Side-chain replacements in an antibody Fv against an isomerase

The starting design is an antibody Fv whose heavy and light chain loops sit across several strands of an isomerase and the loops beside them.

Target sequence: MENIKSIEETIITYTSTWNETEHEAILEKISKCWAPEGTYTDRLTDTITGPNAITDLIISSYGQMGPRKFQVLAEPQTHHQSGRFRWLAIRPEGYPVEGMDYFEFDSENRITRIIGFF

Starting design: VH: EVQLVQSGAEVKKPGESLKISCKGSGYTPTSGWMGWVRQMPGKGLEWMGIIYEIISYTRYSPSFQGQVTISADKSITTAYLQWSSLKASDTAMYYCARDEDFFVPWGFALWGQGTLVTVSS VL: DIVMTQTPLSSPVTLGQPASISCRSSQSLWLSDDWSALSWLQQRPGQPPRLLIYEAKKLASGVPDRFSGSGAGTDFTLKISRVEAEDVGVYYCMQLLFLPITFGGGTKVEIK

The predicted pose of the binder on its target:
Amino acid sequence: MENIKSIEETIITYTSTWNETEHEAILEKISKCWAPEGTYTDRLTDTITGPNAITDLIISSYGQMGPRKFQVLAEPQTHHQSGRFRWLAIRPEGYPVEGMDYFEFDSENRITRIIGFF
Amino acid sequence: EVQLVQSGAEVKKPGESLKISCKGSGYTPTSGWMGWVRQMPGKGLEWMGIIYEIISYTRYSPSFQGQVTISADKSITTAYLQWSSLKASDTAMYYCARDEDFFVPWGFALWGQGTLVTVSS
Amino acid sequence: DIVMTQTPLSSPVTLGQPASISCRSSQSLWLSDDWSALSWLQQRPGQPPRLLIYEAKKLASGVPDRFSGSGAGTDFTLKISRVEAEDVGVYYCMQLLFLPITFGGGTKVEIK
């Protein structure tokens, strides 16, 4: 795939991976929007690094949280090489979860760090 | 400051329709839940359902599915609870409530003052 | 549906003395080791409910520190360290992990 043209496109692509169930599909998308040494941390997850670890997290989350769909609530706010965006996780049998991610990105619009809050 | 203001008390007869409202101020139209809770006279609290208008998401308690309609108008931050045909058993206090995005992501931090609906012959 | 069981149904308390209210859920409300999706509400006579405690033990804004929440999983407790006249009302626990959202039956706190 060609380079992602904007950070907005990166965040949409990244968020869509959380709605995929196939490891190969997730890894393919993550590899396009995630820097090789990019890190992820949230309330439930100690820091993990790289596209393979993120892909494994996304897959394992279905076993832990059950079915759900993630959706970005508004365009990300950015300045310089960092930003934040808000999201909603809709669970058919559970109360929806709203959260916010802080992120950093490189000059190729690849994520270098995410810290999730919820 | 975010506040929820509900429409005034209603006295109705069985079979009549009714739409009550809950209007927020300081409420961000692109986000936030609005829920409805019934309290029958002298009884506890019952969750009726929630709406998240920006994504057209509405969920009802099984006890209220098909009995009421929850809707919202995000441009004026108003949510609605609506009956097509009231019954005497709908006599109750109705509250709207919501989470605040910034302060309490896992609770109903804001509550309206309540709308008393009385349905009698 | 998740059943929330509160005890006692009524808690008459001498002014200045402590009160303790229990809530038990029919399923675990645990999202992580240090996080449970349980809230406590206060409803004073003639008023709407008011959030006191969220995530089992976090005080909501403007709530005095004589209120505290504890517990995890299925068993939760609300404590008032020294009951004041303004604390009269009905207290509800509420679970927010599963739909439908469900409430305990309420505990009436009153001054004897």
């Amino acid at each position: 795939m060609e380079n992602i043209k904007s950070i907005e496109e990166t965040i949409i692509t990244y968020t869509s991976t959380w709605n995929e169930t196939e490891h190969e599909a997730i890894l393919e998308k993550i590899s396009k929007c995630w820097a090789p040494e990019g890190t992820y941390t949230d309330r439930l997850t100690d820091t993990i690094t790289g596209p393979n670890a993120i892909t494994d997290l996304i897959i394992s989350s279905y076993g832990q949280m059950g079915p759900r769909k993630f959706q970005v609530l508004a365009e990300p706010q950015t300045h310089h090489q960092s930003g934040r965006f808000r999201w909603l996780a809709i669970r058919p049998e559970g109360y929806p979860v709203e959260g916010m991610d802080y992120f950093e990105f490189d000059s190729e619009n690849r994520i270098t760090r995410i810290i999730g809050f919820f | 400051e975010v506040q929820l203001v509900q429409s005034g008390a209603e006295v109705k007869k069985p079979g009549e329709s009714l739409k009550i409202s809950c209007k927020g101020s300081g409420y961000t139209p692109t986000s936030g839940w609005m829920g409805w809770v019934r309290q029958m006279p002298g009884k506890g609290l019952e969750w009726m359902g929630i709406i998240y208008e920006i994504i057209s998401y509405t969920r009802y308690s099984p006890s209220f599915q098909g009995q009421v309609t929850i809707s919202a108008d995000k441009s004026i931050t108003t949510a609605y609870l609506q009956w097509s045909s009231l019954k005497a058993s709908d006599t109750a206090m109705y509250y709207c409530a919501r989470d605040e995005d910034f302060f309490v992501p896992w609770g109903f931090a804001l509550w309206g003052q309540g709308t008393l609906v009385t349905v009698s012959s | 549906d998740i059943v929330m069981t509160q005890t006692p149904l009524s808690s008459p308390v001498t002014l200045g003395q402590p009160a303790s209210i229990s809530c038990r859920s029919s399923q675990s409300l645990w999202l992580s080791d240090d996080w449970s999706a349980l809230s406590w509400l206060q409803q004073r006579p003639g008023q709407p409910p008011r959030l006191l405690i969220y995530e089992a033990k976090k005080l909501a804004s403007g709530v005095p520190d004589r209120f505290s929440g504890s517990g995890a999983g299925t068993d939760f407790t609300l404590k008032i360290s020294r009951v004041e006249a303004e604390d009269v009302g009905v207290y509800y626990c509420m679970q927010l992990l599963f739909l439908p959202i469900t409430f305990g039956g309420g505990t009436k706190v009153e001054i004897k």

All structures and binding outcomes here are computational estimates, and none has been measured. Binder residues carry H: for heavy or L: for light, and target residues have no prefix. Numbering is sequential along each chain rather than following an antibody scheme.

On the heavy side, H:W33 and CDR-H2 cover a largely nonpolar patch of L73, L88, I90 and P96. CDR-L3 forms backbone hydrogen bonds along the loop from R91 to Y95, while L:W35 lies against R43, L44 and F118. Each round is compared with the baseline, meaning the best design so far.

1. Q: How do H:W33→L in CDR-H1 and L:W35→R in CDR-L1 fare? A: The calculation favors the pair, which becomes the baseline. The leucine keeps the tryptophan's contact with P96 and trades L88 for Y95. The arginine leaves L44 and F118 but stays against R43 despite their like charges, while L:D33 gains a salt bridge to R43 and touches L44. Removing bulky rings may let neighbors settle, though neither replacement can be credited alone.

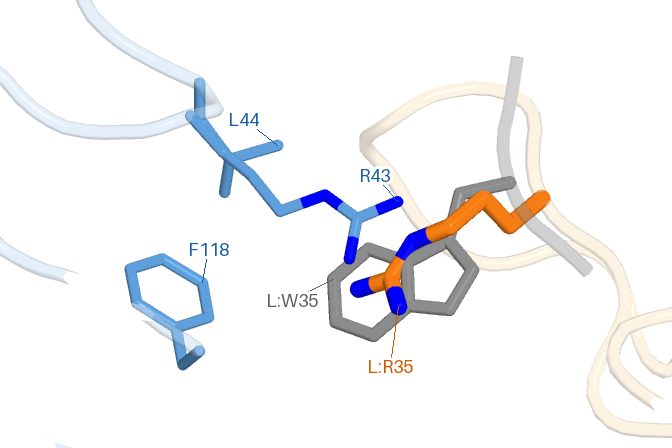
L:W35→R beside R43, L44 and F118, with the old side chain gray, the new one orange and target residues blue. Each close-up shows one of several predicted models, with close polar atoms joined by dashes; a bond that most other predictions lack is treated as absent in the text.

2. Q: What follows from L:L31→E in CDR-L1? A: It is favored and carried forward. The leucine has no lasting target contact, whereas glutamate forms a salt bridge with R43. Elsewhere, H:Y52 gains a hydrogen bond to R86 and H:W106 leaves V97. Pairing opposite charges plausibly contributes to the gain.

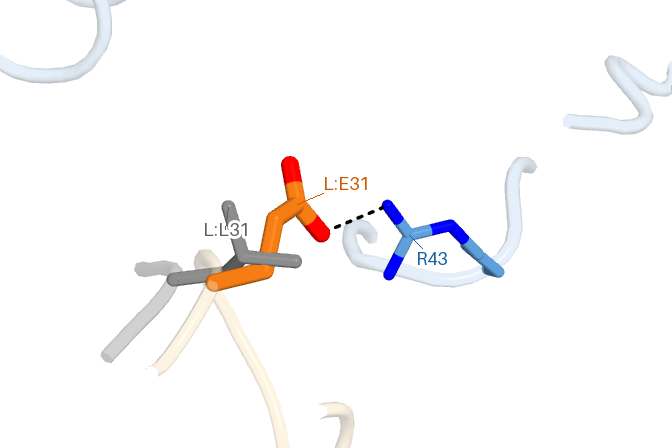
L:L31→E with target residue R43.

3. Q: What about H:Y52→H in CDR-H2 with L:L96→R in CDR-L3? A: The pair is favored, and both enter the baseline. Histidine retains the tyrosine's contacts with L73 and L88 and its hydrogen bond to E98, but drops the bond to R86. The arginine still rests against Y95 and now hydrogen-bonds to it, as H:D99 ceases to. H:G32 and H:L33 engage E98 and H:I54 reaches L73, although the L:E31 salt bridge is lost. A smaller ring may let CDR-H1 close around E98.

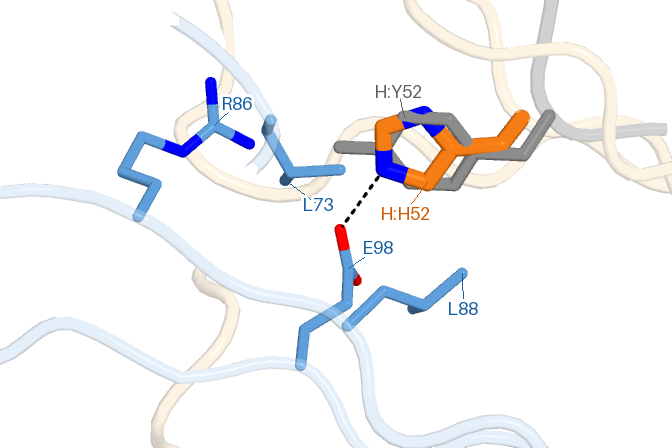
H:Y52→H among L73, R86, L88 and E98.

4. Q: Where does H:P29→L in CDR-H1 leave the design? A: About level, so the baseline stays. Neither proline nor leucine touches the target consistently here, which may explain the indifference.

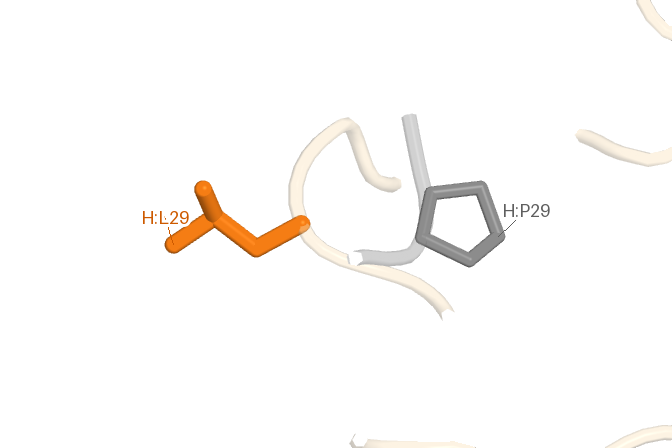
H:P29→L, with no target residue near enough to show.

5. Q: How does H:T30→E combine with L:R96→W? A: The calculation has no real preference, and neither is kept. Heavy position 30 bonds to R86 through its backbone, which either residue can supply. Tryptophan loses the arginine's hydrogen bond and only grazes Y95, suggesting that this bond is dispensable.

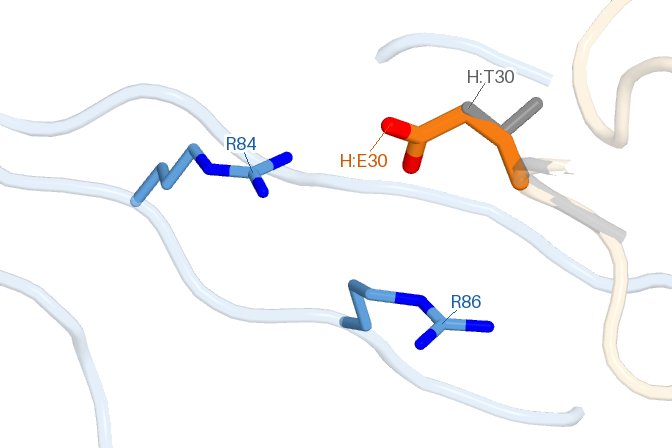
H:T30→E near R84 and R86.

6. Q: What is the effect of H:G32→N in CDR-H1 with H:F102→P in CDR-H3? A: Essentially none, and the baseline stands. Asparagine keeps the backbone bond to E98 and adds a hydrogen bond to R86. Proline still touches E98 but gives up the phenylalanine's reach across G99, M100 and F117. A gain and a loss may be cancelling.

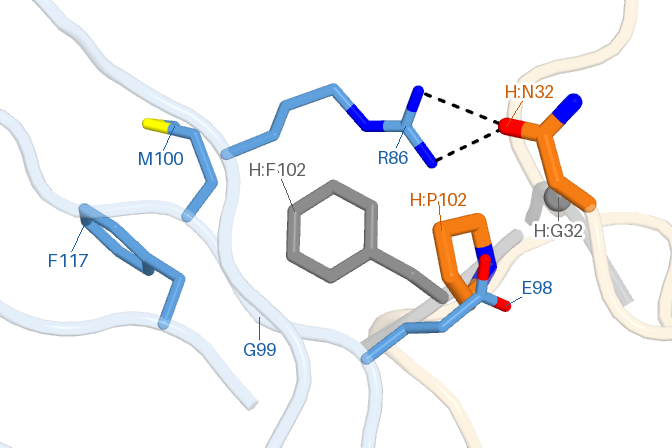
H:F102→P and H:G32→N with R86, E98, G99, M100 and F117.

7. Q: How is H:I50→W in CDR-H2 received? A: It is strongly disfavored and dropped. Both side chains lie against Y95 and P96, but with tryptophan present, H:L33 loses E98 and H:Y57 loses L88. The large, rigid ring probably crowds its neighbors without finding a new partner.

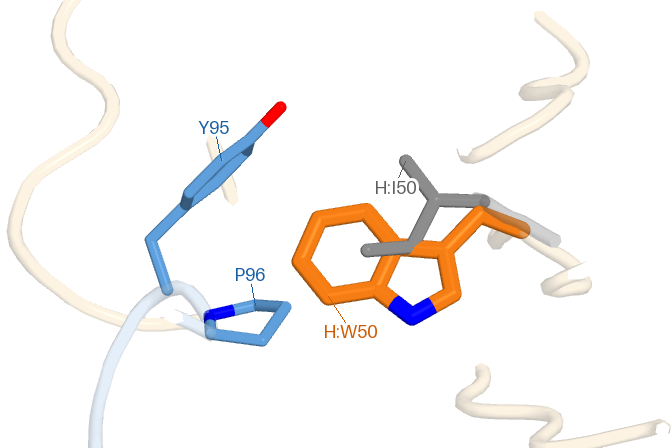
H:I50→W beside Y95 and P96.

8. Q: What comes of H:L33→W together with L:L97→H in CDR-L3? A: The calculation strongly disfavors them, leaving the baseline intact. Tryptophan reaches L88 and hydrogen-bonds to E98, but it leaves Y95, and H:S31 and H:G32 lose their own bonds to E98. Histidine only brushes G94 and Y95, without the leucine's backbone bond to Y95. Either disturbance could account for the decline.

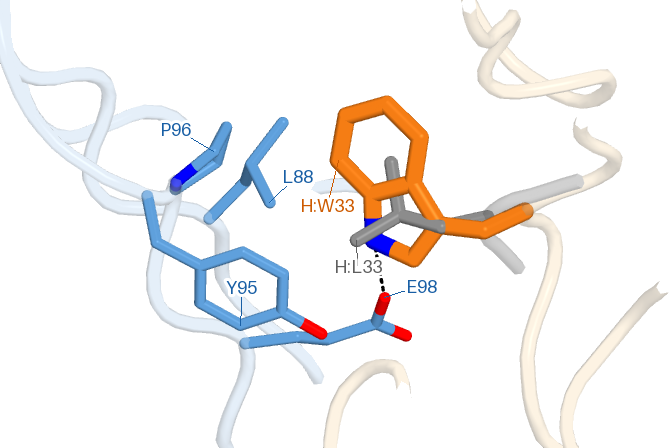
H:L33→W among L88, Y95, P96 and E98.

9. Q: How does H:G32→N fare alongside H:I55→T in CDR-H2? A: This combination is favored and becomes the baseline. Asparagine again adds a hydrogen bond to R86. Threonine keeps the isoleucine's contacts with Q71 and L88 while releasing L73. H:H52 also settles against E98, and the L:E31 salt bridge returns. Unlike in round 6, H:F102 is retained, which may let a benefit from asparagine show, but a small polar residue beside Q71 could also help.

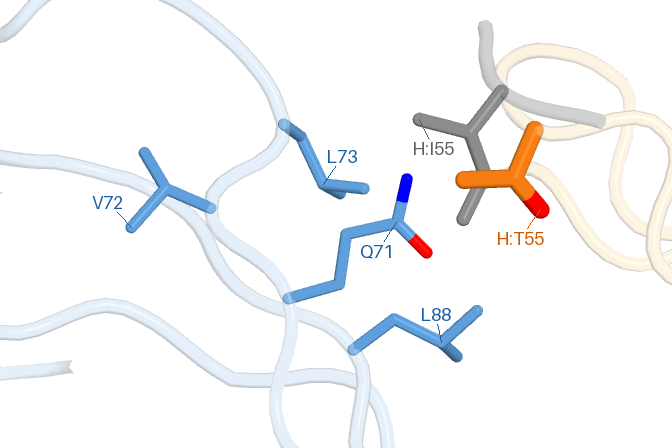
H:I55→T with Q71, V72, L73 and L88.

10. Q: What happens with H:H52→I and H:T55→D? A: They are heavily disfavored and set aside. Isoleucine touches L88 and I90 but loses the histidine's hold on L73 and E98. Aspartate leaves L88 and scarcely reaches Q71, and the bond from H:N32 to R86 also goes. Likely costs are the removal of a polar partner for E98 and the placing of a charge beside a nonpolar patch.

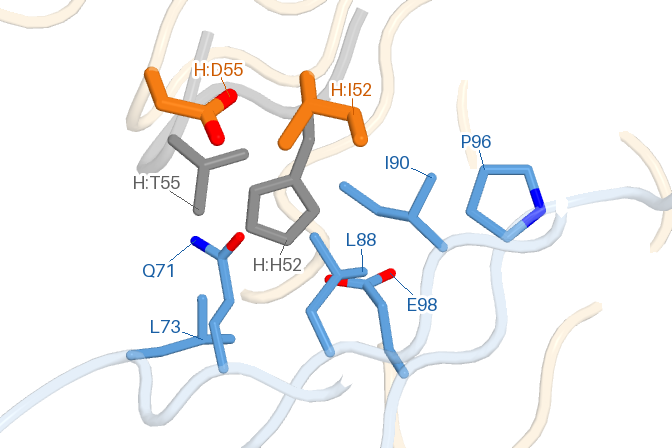
H:H52→I and H:T55→D with Q71, L73, L88, I90, P96 and E98.

11. Q: How does L:L99→M in CDR-L3 compare? A: It comes out about even and is not adopted. Methionine adds some contact with E93 while preserving the backbone bond to it and the fit against G94 and Y95. The backbone may matter more here than the choice between similar nonpolar side chains.

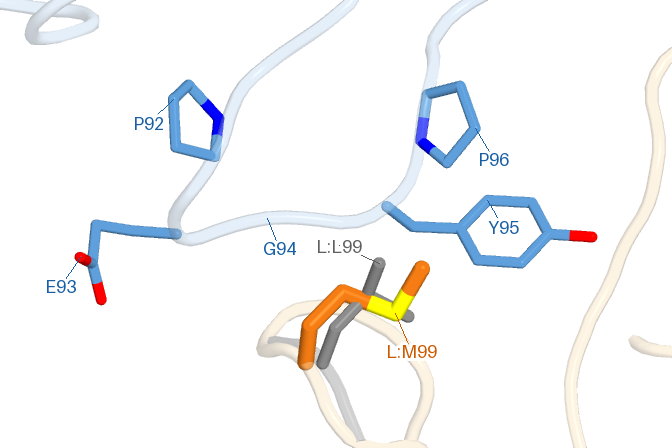
L:L99→M along the target loop from P92 to P96.

12. Q: What does H:F103→I do in CDR-H3? A: It is neither favored nor disfavored, so phenylalanine stays. Contact shifts from F118 to F117, perhaps an even exchange of aromatic partners. H:H52 also loses its hydrogen bond to E98, suggesting that this bond alone is not decisive.

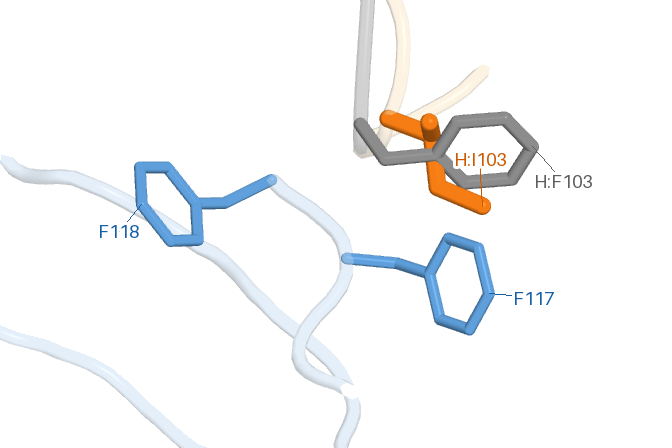
H:F103→I beside F117 and F118.

13. Q: What is the result of H:H52→W with H:Y57→P, both in CDR-H2? A: The calculation disfavors the pair by a wide margin, and it is discarded. Tryptophan lies against L88, I90 and P96, abandoning L73 and E98. Proline offers nothing in place of the tyrosine's contacts with I90 and P96, and H:T55 loses Q71 and L88. Added bulk and a constrained backbone may together displace the loop.

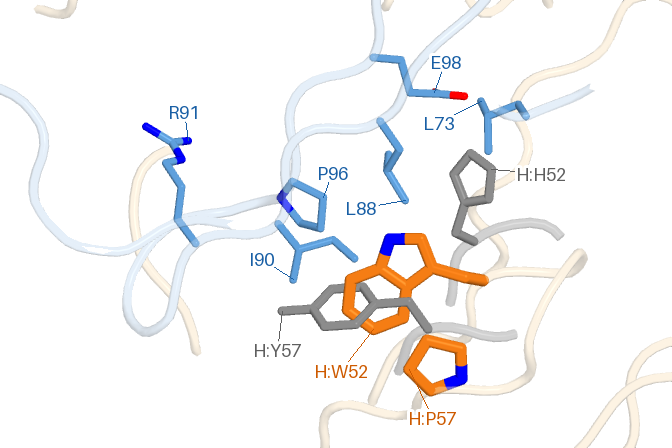
H:H52→W and H:Y57→P with L73, L88, I90, R91, P96 and E98.

14. Q: How do H:T55→Y and L:L97→P turn out? A: They are disfavored, and the baseline holds. Tyrosine extends the threonine's contacts to L73 and I90 and hydrogen-bonds to Q71, though H:I54 loses L73. Proline preserves the backbone bond to Y95. These contacts do not readily explain the decline.

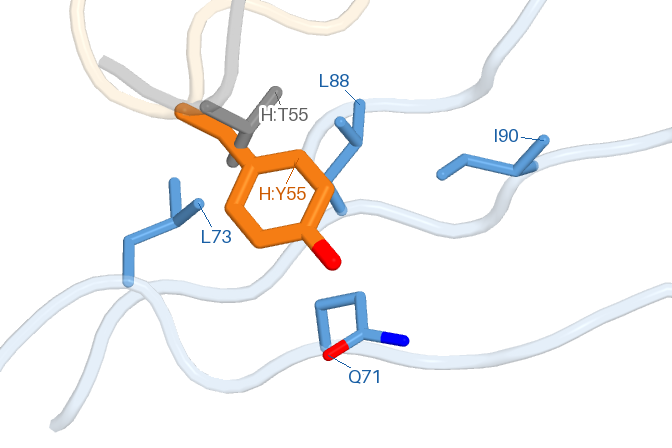
H:T55→Y among Q71, L73, L88 and I90.

15. Q: What about H:L33→H combined with H:F103→V? A: The calculation disfavors this pair, so neither is retained. Histidine keeps P96 but loses the leucine's contacts with Y95 and E98, while the neighboring hydrogen bonds to E98 and R86 are rearranged or lost. Valine hardly reaches F118, where phenylalanine rests. A polar ring may fit position 33 poorly, although the shorter valine could share the blame.

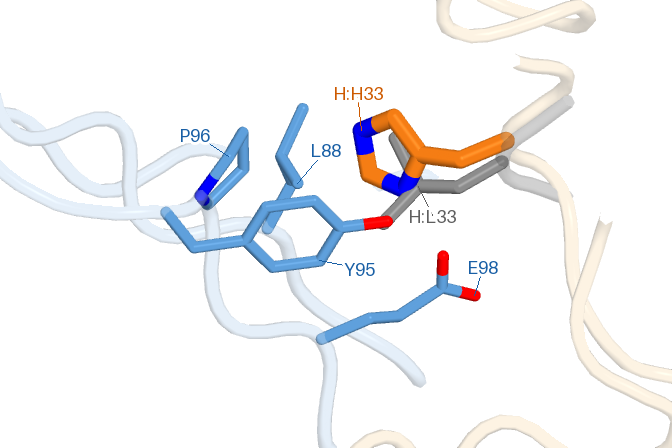
H:L33→H near L88, Y95, P96 and E98.

16. Q: Where do H:I50→M and, in CDR-L3, L:I101→V lead? A: To roughly the same result, with no change of baseline. Methionine still covers Y95 and P96, and valine still meets Y95. A flexible chain apparently fits at position 50 where the tryptophan of round 7 does not.

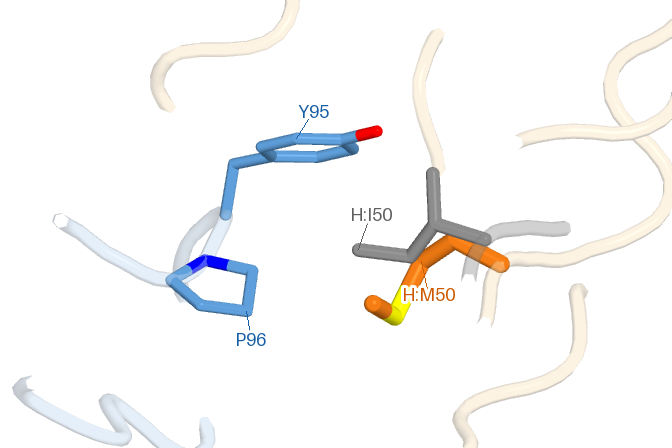
H:I50→M beside Y95 and P96.

17. Q: How does the design respond to L:E31→D with L:R35→E? A: The calculation rates it about the same, and the baseline is kept. Neither new residue holds a contact with the target. The salt bridge to R43 disappears, but so does the positive charge next to R43, so lost attraction may be balanced by relieved repulsion.

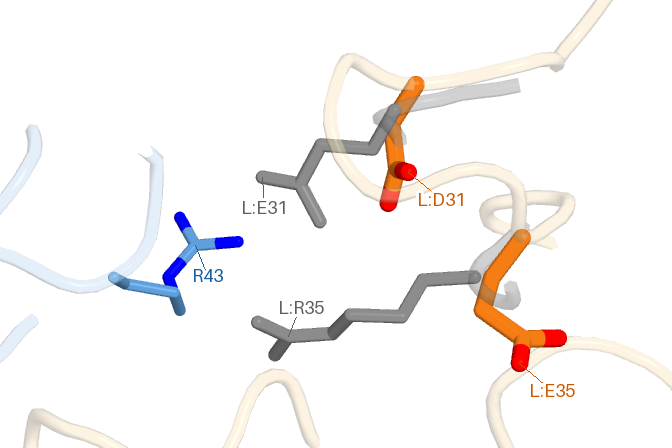
L:R35→E and L:E31→D with R43.

The best design overall is the baseline from round 9, which the calculation strongly favors over the start and models with a confident interface. It carries H:G32→N, H:W33→L, H:Y52→H, H:I55→T, L:L31→E, L:W35→R and L:L96→R.

Final design: VH: EVQLVQSGAEVKKPGESLKISCKGSGYTPTSNLMGWVRQMPGKGLEWMGIIHEITSYTRYSPSFQGQVTISADKSITTAYLQWSSLKASDTAMYYCARDEDFFVPWGFALWGQGTLVTVSS VL: DIVMTQTPLSSPVTLGQPASISCRSSQSLWESDDRSALSWLQQRPGQPPRLLIYEAKKLASGVPDRFSGSGAGTDFTLKISRVEAEDVGVYYCMQRLFLPITFGGGTKVEIK

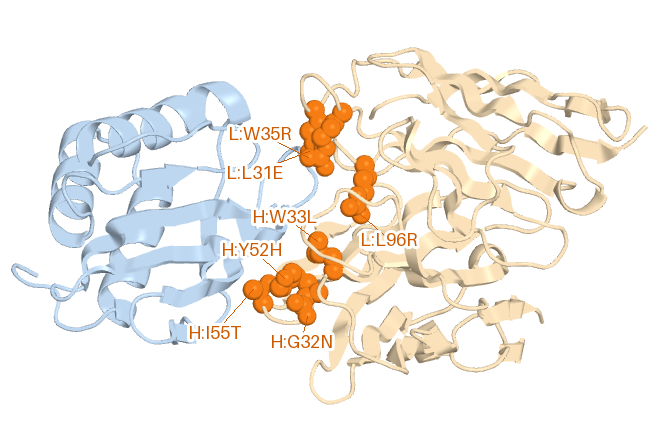
The whole final complex, with the target pale blue, the binder pale orange and side chains that differ from the start as orange spheres.

The predictions favor a binder that surrounds R86 and E98 with polar partners and covers L73, L88, I90, Y95 and P96 without crowding. Heavy positions 30 to 32 supply hydrogen bonds, with asparagine at 32. The preferred designs have leucine at heavy position 33, isoleucine or methionine at 50, a compact histidine at 52 and a small, uncharged threonine at 55, while H:Y57 and H:F102 provide aromatic cover. On the light side, they keep the backbone bonds from L:L97 and L:L99 to Y95 and E93, and offer R43 a glutamate from position 31.

The clearest predicted liability is tryptophan at heavy position 50. Evidence from paired replacements, which is less certain, also argues against tryptophan or histidine at heavy 33, isoleucine or tryptophan at 52, aspartate or tyrosine at 55, proline at 57, and histidine or proline at light 97. Across the central patch, the calculation tends to favor moderately sized side chains that leave their neighbors' contacts in place.